The target is an integrase/recombinase from Alphaproteobacteria, or possibly one domain of it.

Target sequence: MLSKLLADHAALRQALGFKFRTPGILLRNFVAYAQERGDRHITQARVQEWALLAPSPEQRRSRLLAVRRFAIALHAEDPLNDVPPADLSGGRDIGGALRLL

Starting minibinder: MDKKELKKEFKRLEKGEIKDVERDVSKVESEEAVEKIIREYARKMAERAKEIKEMIPAGLPGLYEDLKEEMQEEFIVAIIKIKKKKRKKK

Folding the sequences together gives this model.
């Protein structure tokens, strides 16, 4: 379950003394959104869908950064989790959905 | 010290800590010992980051926080990989 993975991730950060308040709020919202829709893993499509619900480019970028960092951690454990691309204005991003810069 | 040199110092700290964690974790068997090593290196990393902070011009406090956050993200990913690798060796 994504919610358990998020709880485990937050616990690791807390044990190491790393702050996680604002990203944690965003990630709880994402995980609820994805789990409600039956997801067991992070998918690029779900991330894009969820990020686009935010009304401003700045809020969308914050959503993408938070999920991308979480996705990299989950992917390191289980490659079935997607890692959405960073939205790089100068890059060739064929996965393309996250062009929010 | 400029921004480029500061980034270099944070990367040097990060790589050194990760290398040392991997080495020391390879020498112990219990999960309790592994967790103790990881916590100690995270604590030492924070101490050394504060030493770097003292070299930063007073007008750039946000830069320190950004670089520290990036270092913490990379450390977490490395810890996950080290723990996964250790589980697979059994």
């Amino acid at each position: 379950m994504l919610s358990k993975l998020l709880a485990d991730h937050a616990a690791l950060r807390q044990a190491l003394g790393f702050k996680f308040r604002t990203p944690g709020i965003l990630l709880r919202n994402f995980v609820a959104y994805a789990q409600e829709r039956g997801d067991r893993h992070i998918t690029q499509a779900r991330v894009q869908e969820w990020a686009l619900l935010a009304p401003s480019p700045e809020q969308r970028r914050s959503r993408l950064l938070a999920v991308r960092r979480f996705a990299i951690a989950l992917h390191a454990e289980d490659p079935l989790n997607d890692v959405p691309p960073a939205d790089l204005s100068g890059g060739r991003d064929i996965g393309g959905a996250l062009r929010l810069l | 010290m400029d921004k480029k040199e500061l980034k270099k110092e944070f990367k040097r700290l990060e790589k050194g800590e990760i290398k040392d964690v991997e080495r020391d974790v390879s020498k112990v068997e219990s999960e309790e010992a592994v967790e103790k090593i990881i916590r100690e290196y995270a604590r030492k990393m924070a101490e050394r980051a504060k030493e770097i902070k003292e070299m930063i011009p007073a007008g750039l406090p946000g830069l320190y926080e950004d670089l520290k956050e990036e270092m913490q993200e990379e450390f977490i990913v490395a810890i996950i990989k080290i723990k996964k690798k250790k589980r697979k060796k059994k």

All structures and binding effects described here are computed, not measured.

## Design 1: position 80

With arginine in place of the binder's Ile80, predicted affinity for the target is lower. Ile80, on the third helix, packs against the target's Ala73, Ala76 and Glu77. Arginine gains a salt bridge to Glu77 and a hydrogen bond to the target's Leu5 backbone, but the binder shifts, and its Phe75 and Ile76 leave the target's Phe18. The new bonds apparently cannot repay the lost packing.

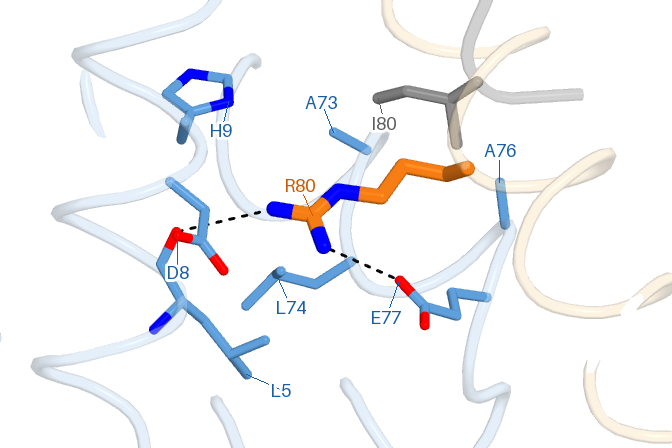
Arginine (orange) in place of Ile80 (gray), with the target's Leu5, Ala73, Ala76 and Glu77 in blue. Dashes in these pictures mark polar contacts in a single prediction; only those that persist from model to model count as bonds in the text.

## Design 2: positions 38, 73, 76 and 87

A binder bearing leucine in place of Ile38, tyrosine in place of Glu73, methionine in place of Ile76 and tryptophan in place of Arg87 likely forms a far looser complex than the best design so far. Salt bridges to the target's Arg13 and Glu77 disappear, and Met76 lacks isoleucine's contact with the target's Phe18. Any of these losses could contribute.

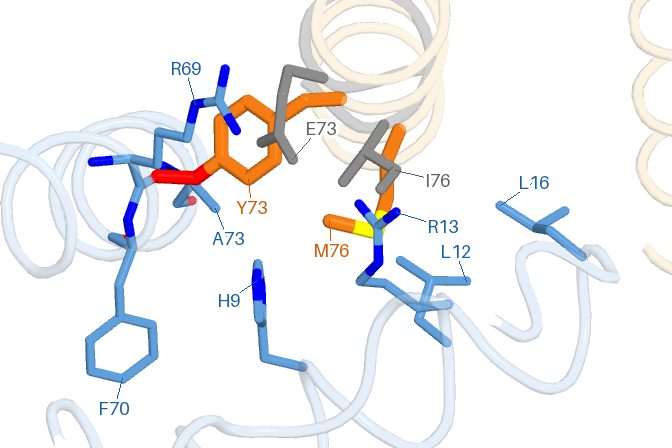
Methionine in place of Ile76 and tyrosine in place of Glu73, with the target's His9, Leu12, Arg13 and Arg69.

## Design 3: positions 39, 75, 77 and 87

The variant with threonine in place of Arg39, isoleucine in place of Phe75, proline in place of Val77 and glutamate in place of Arg87 has a far lower estimated affinity. No reliable binding arrangement emerges. Proline may distort the third helix, and Glu87 could repel the target's Glu77, but neither effect is isolated.

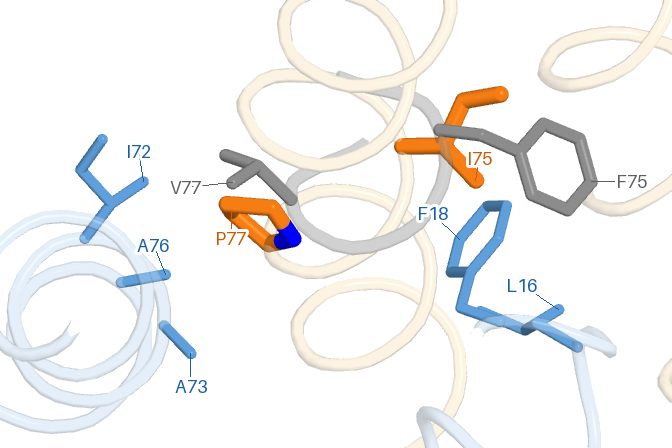
Proline in place of Val77 and isoleucine in place of Phe75, with the target's Leu16, Phe18 and Ile72.

## Design 4: position 42

If the binder acquires leucine in place of Ala42, the complex is expected to be much less stable. Ala42, on the second helix, rests against the target's Leu16. Leucine also reaches the target's Phe18, but the binder's Phe75 loses contact with both. The larger side chain seems to crowd out a useful neighbour.

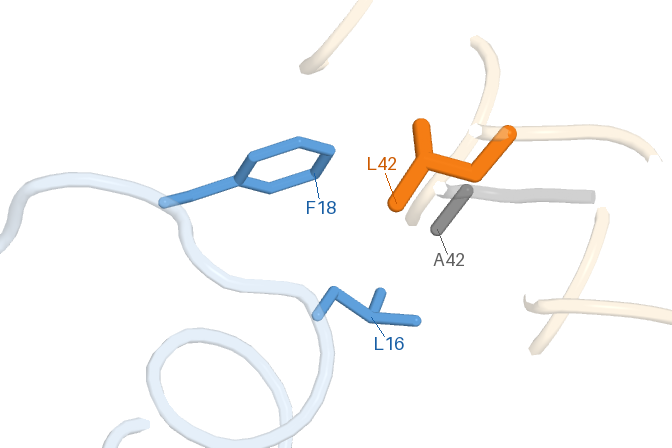
Leucine in place of Ala42, with the target's Leu16 and Phe18.

## Design 5: position 87

Versus the best design so far, lysine in place of Arg87 is predicted to bind far worse. Arginine forms a salt bridge with the target's Glu77, while lysine finds no lasting partner, and the binder's Ile80 slips off the target's Ala76. Charge alone seems insufficient: arginine's reach and broad hydrogen-bonding tip probably matter.

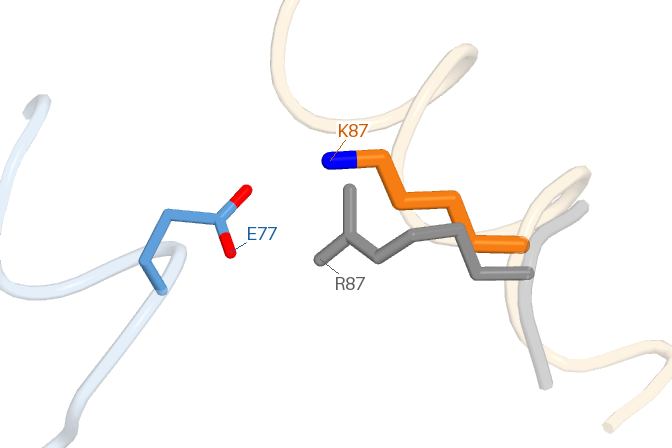
Lysine in place of Arg87, with the target's Glu77.

## Design 6: positions 49, 70, 72 and 86

With serine in place of Ala49, aspartate in place of Glu70, glutamate in place of Gln72 and leucine in place of Lys86, computed affinity is lower. Glu72 stays against the target's Phe18 and adds a salt bridge to its Arg13. The other positions make no persistent target contact before or after, so the contacts leave the decline unexplained.

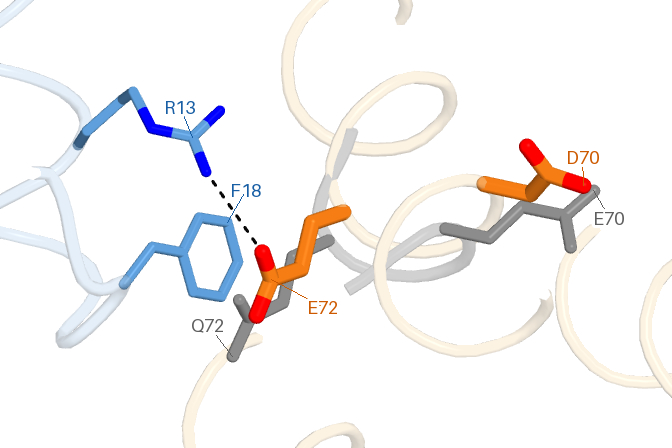
Glutamate in place of Gln72 and aspartate in place of Glu70, with the target's Arg13 and Phe18.

## Design 7: position 76

The complex is likely looser with threonine in place of Ile76. Isoleucine lies against the target's Arg13 and Phe18. Threonine touches Leu12, Arg13 and Leu16 but misses Phe18, and the binder's Ile80 loses the target's Ala76. A smaller, more polar side chain probably suits this largely hydrophobic patch less well.

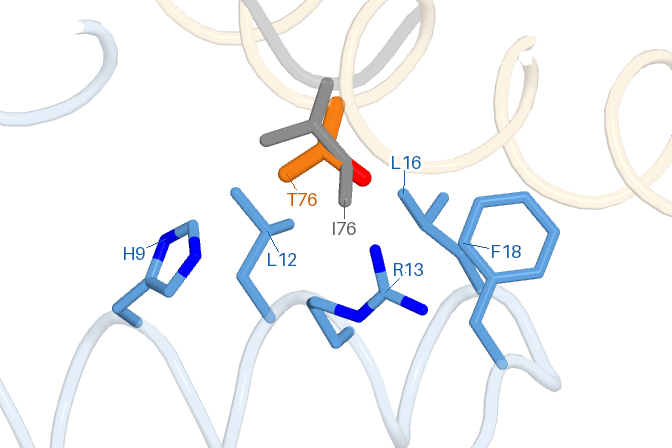
Threonine in place of Ile76, with the target's Leu12, Arg13, Leu16 and Phe18.

## Design 8: positions 39, 45, 76 and 84

With isoleucine in place of Arg39, leucine in place of Met45, aspartate in place of Ile76 and aspartate in place of Lys84, affinity is estimated to be far lower. The binder cannot be placed on the target with confidence. Burying a charge at position 76 could be costly, as could losing Lys84's hydrogen bonds to the backbone of the target's Ala76 and Glu77.

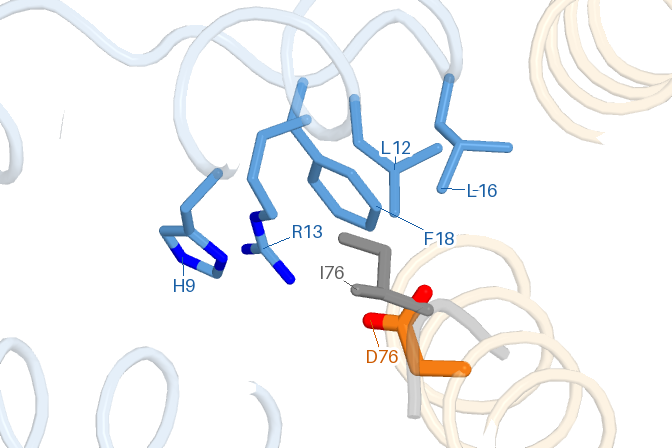
Aspartate in place of Ile76, with the target's Leu12, Arg13, Leu16 and Phe18.

## Design 9: positions 11, 36, 45 and 69

Given aspartate in place of Lys11, arginine in place of Lys36, isoleucine in place of Met45 and leucine in place of Glu69, the complex is expected to be less stable. The binder's Glu69 forms a salt bridge with the target's Arg69, which leucine only grazes. That loss may outweigh new hydrogen bonds to the target's His9 and Arg13, though the other mutations could share responsibility.

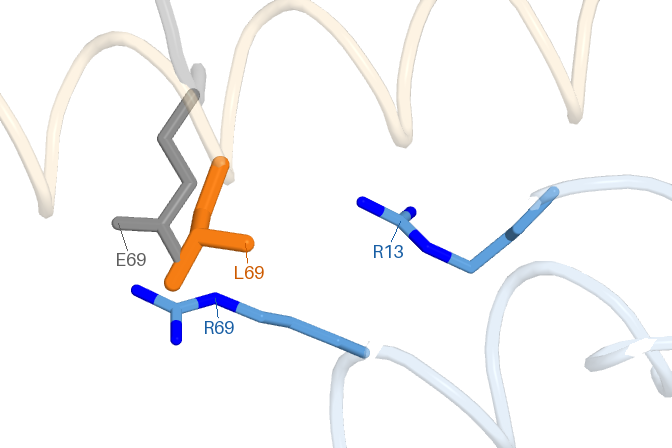
Leucine in place of Glu69, with the target's Arg13 and Arg69.

## Design 10: position 72

Compared with the best design so far, arginine in place of Gln72 is modelled as binding worse. Both side chains lie against the target's Phe18, but with arginine the binder's Phe75 loses that ring. Positive charge may also be unwelcome near the target's Arg13.

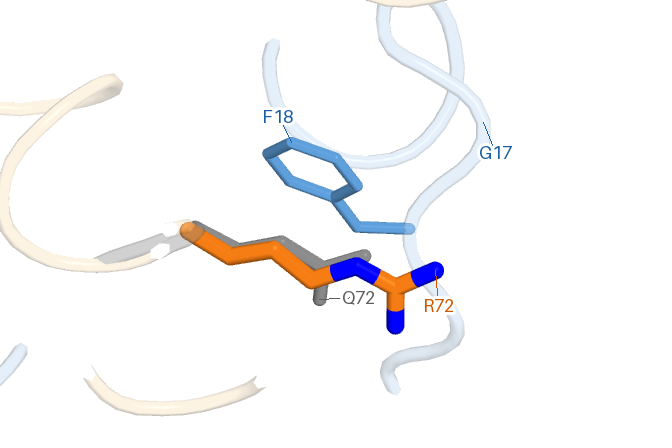
Arginine in place of Gln72, with the target's Gly17 and Phe18.

## Design 11: position 80

After lysine is put in place of Ile80, predicted affinity is lower. Lysine keeps isoleucine's partners and adds a salt bridge to the target's Glu77. As with arginine here, however, the binder shifts and its Phe75 and Ile76 leave the target's Phe18; its Val77 also leaves the target's Ile72. A long, charged side chain here seems to pull the helix out of position.

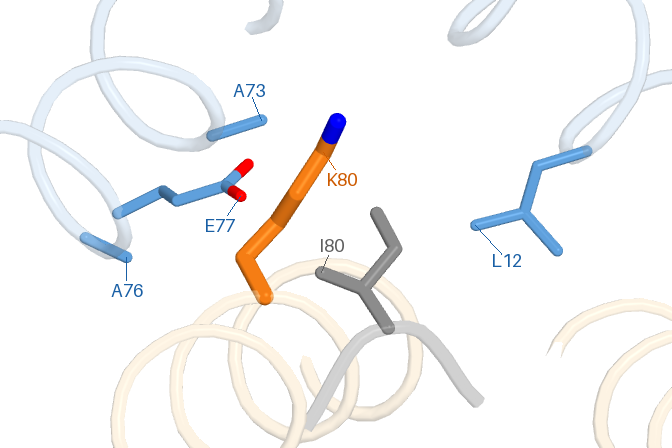
Lysine in place of Ile80, with the target's Ala73, Ala76 and Glu77.

## Design 12: positions 20, 25, 52 and 72

A binder bearing asparagine in place of Asp20, alanine in place of Val25, leucine in place of Ile52 and glutamate in place of Gln72 likely forms a looser complex. This time Glu72 touches the target's Phe18 without forming a salt bridge, and packing on the target's Ala76 and Glu77 thins. The other mutations make no regular target contact, so the cause is unclear.

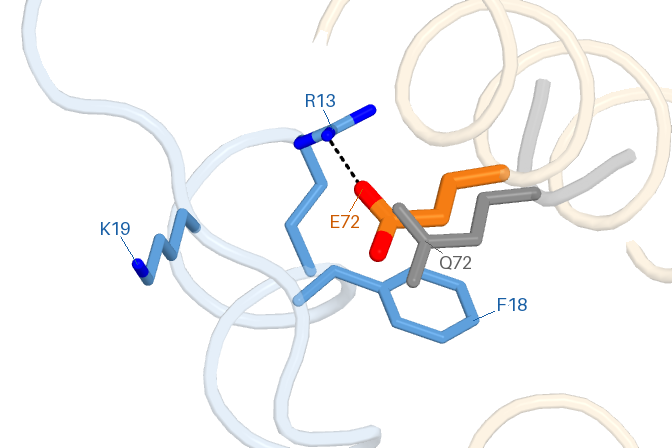
Glutamate in place of Gln72, with the target's Arg13, Phe18 and Lys19.

## Design 13: positions 7, 62, 72 and 73

The variant with arginine in place of Lys7, arginine in place of Gly62, glutamate in place of Gln72 and threonine in place of Glu73 has a higher estimated affinity than the best design so far. Glu72 takes over Glu73's salt bridge to the target's Arg13, while Thr73 packs against the target's Arg69 and Ile72. The binder's Ala42 gains the target's Phe18, and its Ile76 gains the target's His9.

Arg7 only brushes the target, and Arg62 sits near a like charge, the target's Arg61. Since Glu72 also appears in two designs predicted to bind worse, it may need the smaller, neutral Thr73 beside it, but no mutation can be credited alone. All four are carried forward.

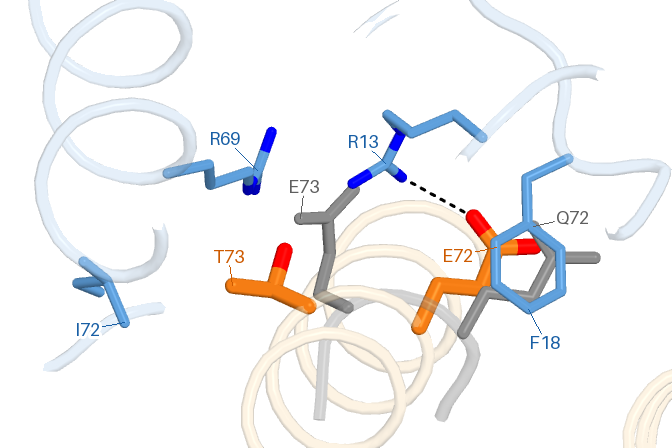
Threonine in place of Glu73 and glutamate in place of Gln72, with the target's Arg13, Phe18, Arg69 and Ile72.

## Design 14: positions 69, 75, 76 and 80

If the binder acquires glutamine in place of Glu69, methionine in place of Phe75, leucine in place of Ile76 and methionine in place of Ile80, the complex is expected to be much less stable. The salt bridge to the target's Arg69 becomes a hydrogen bond, positions 75 and 76 largely release the target's Phe18, and the binder's Lys84 loses its hydrogen bonds to the target's backbone. Hydrophobic side chains here appear to need the right shape too.

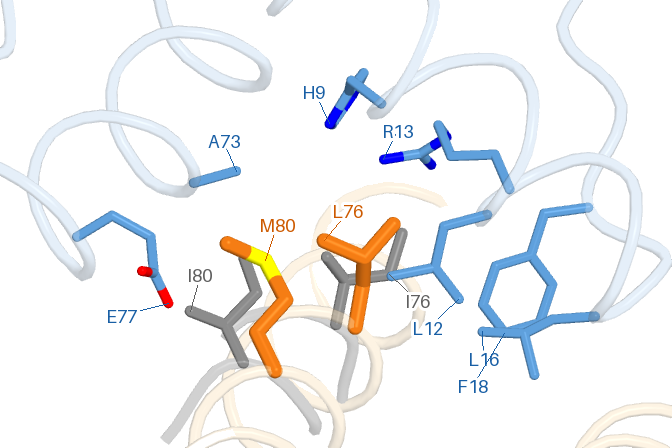
Leucine in place of Ile76 and methionine in place of Ile80, with the target's Leu12, Phe18, Ala73 and Glu77.

## Design 15: position 84

Versus the best design so far, arginine in place of Lys84 is predicted to bind about equally well. Arginine keeps the hydrogen bond to the target's Ala76 backbone and trades the one to Glu77 for packing, apparently an even exchange. Lysine stays.

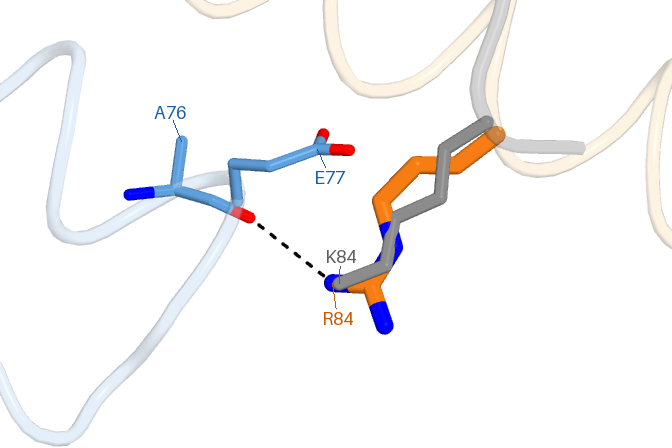
Arginine in place of Lys84, with the target's Ala76 and Glu77.

## Design 16: position 70

With aspartate in place of Glu70, computed affinity is higher. Glutamate has no steady partner, whereas the shorter aspartate forms a salt bridge with the target's Arg69, and the binder's Lys84 regains packing on the target's Glu77. The same mutation makes no such bridge in Design 6, so its benefit probably depends on its surroundings. It is carried forward.

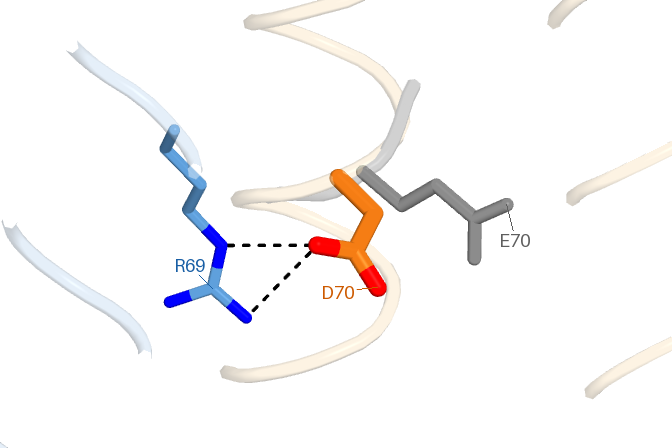
Aspartate in place of Glu70, with the target's Arg69.

## Design 17: positions 31, 39, 69 and 82

The complex is likely looser with serine in place of Glu31, lysine in place of Arg39, glutamine in place of Glu69 and valine in place of Ile82. Gln69 still packs on the target's Arg69 and adds a hydrogen bond, but lacks a complementary charge. The binder's Met45 and Lys84 also lose packing on the target's Phe18 and Glu77, respectively. Which mutation is responsible remains uncertain.

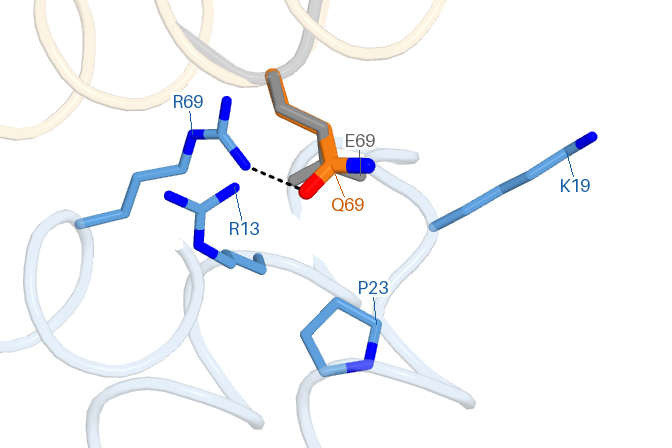
Glutamine in place of Glu69, with the target's Arg13 and Arg69.

## What the predictions favor

The best overall is Design 16, predicted to bind far better than the starting minibinder, with a confidently modelled interface. Its mutations give the binder Arg7, Arg62, Asp70, Glu72 and Thr73.

Final sequence: MDKKELRKEFKRLEKGEIKDVERDVSKVESEEAVEKIIREYARKMAERAKEIKEMIPAGLPRLYEDLKEDMETEFIVAIIKIKKKKRKKK

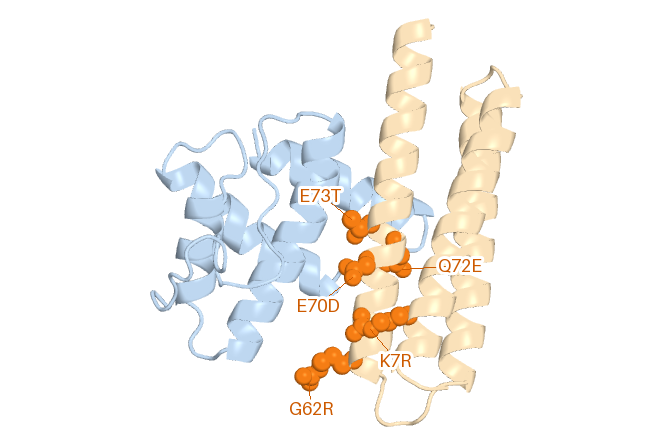
The final complex, with the target pale blue, the binder pale orange and the mutated side chains as orange spheres.

The predictions favor a closely fitted hydrophobic centre, carried mainly by the binder's third helix. Phe75 covers the target's Leu16 and Phe18, with a small Ala42 leaving it room. Ile76 meets the target's His9, Leu12, Arg13 and Phe18, while Val77 and Ile80 lie along the target helix running from Ile72 to Glu77.

Around that centre, they favor complementary charges. The binder's Glu69 and Asp70 face the target's Arg69, and its Glu72 and neutral Thr73 engage the target's Arg13. Its Arg62 and Asp66 pair with the target's Glu58 and Arg61, though neither is tested alone. Toward the helix's end, position 84 accepts lysine or arginine against the target's Ala76 backbone, while position 87 favors arginine for the target's Glu77.

The predictions argue against bulk at binder position 42, positive charge at 72 or 80, a small polar residue at 76 and, less certainly, removing the acid at 69. Above all, they disfavor new contacts that come at the cost of Phe75's hold on the target's Leu16 and Phe18.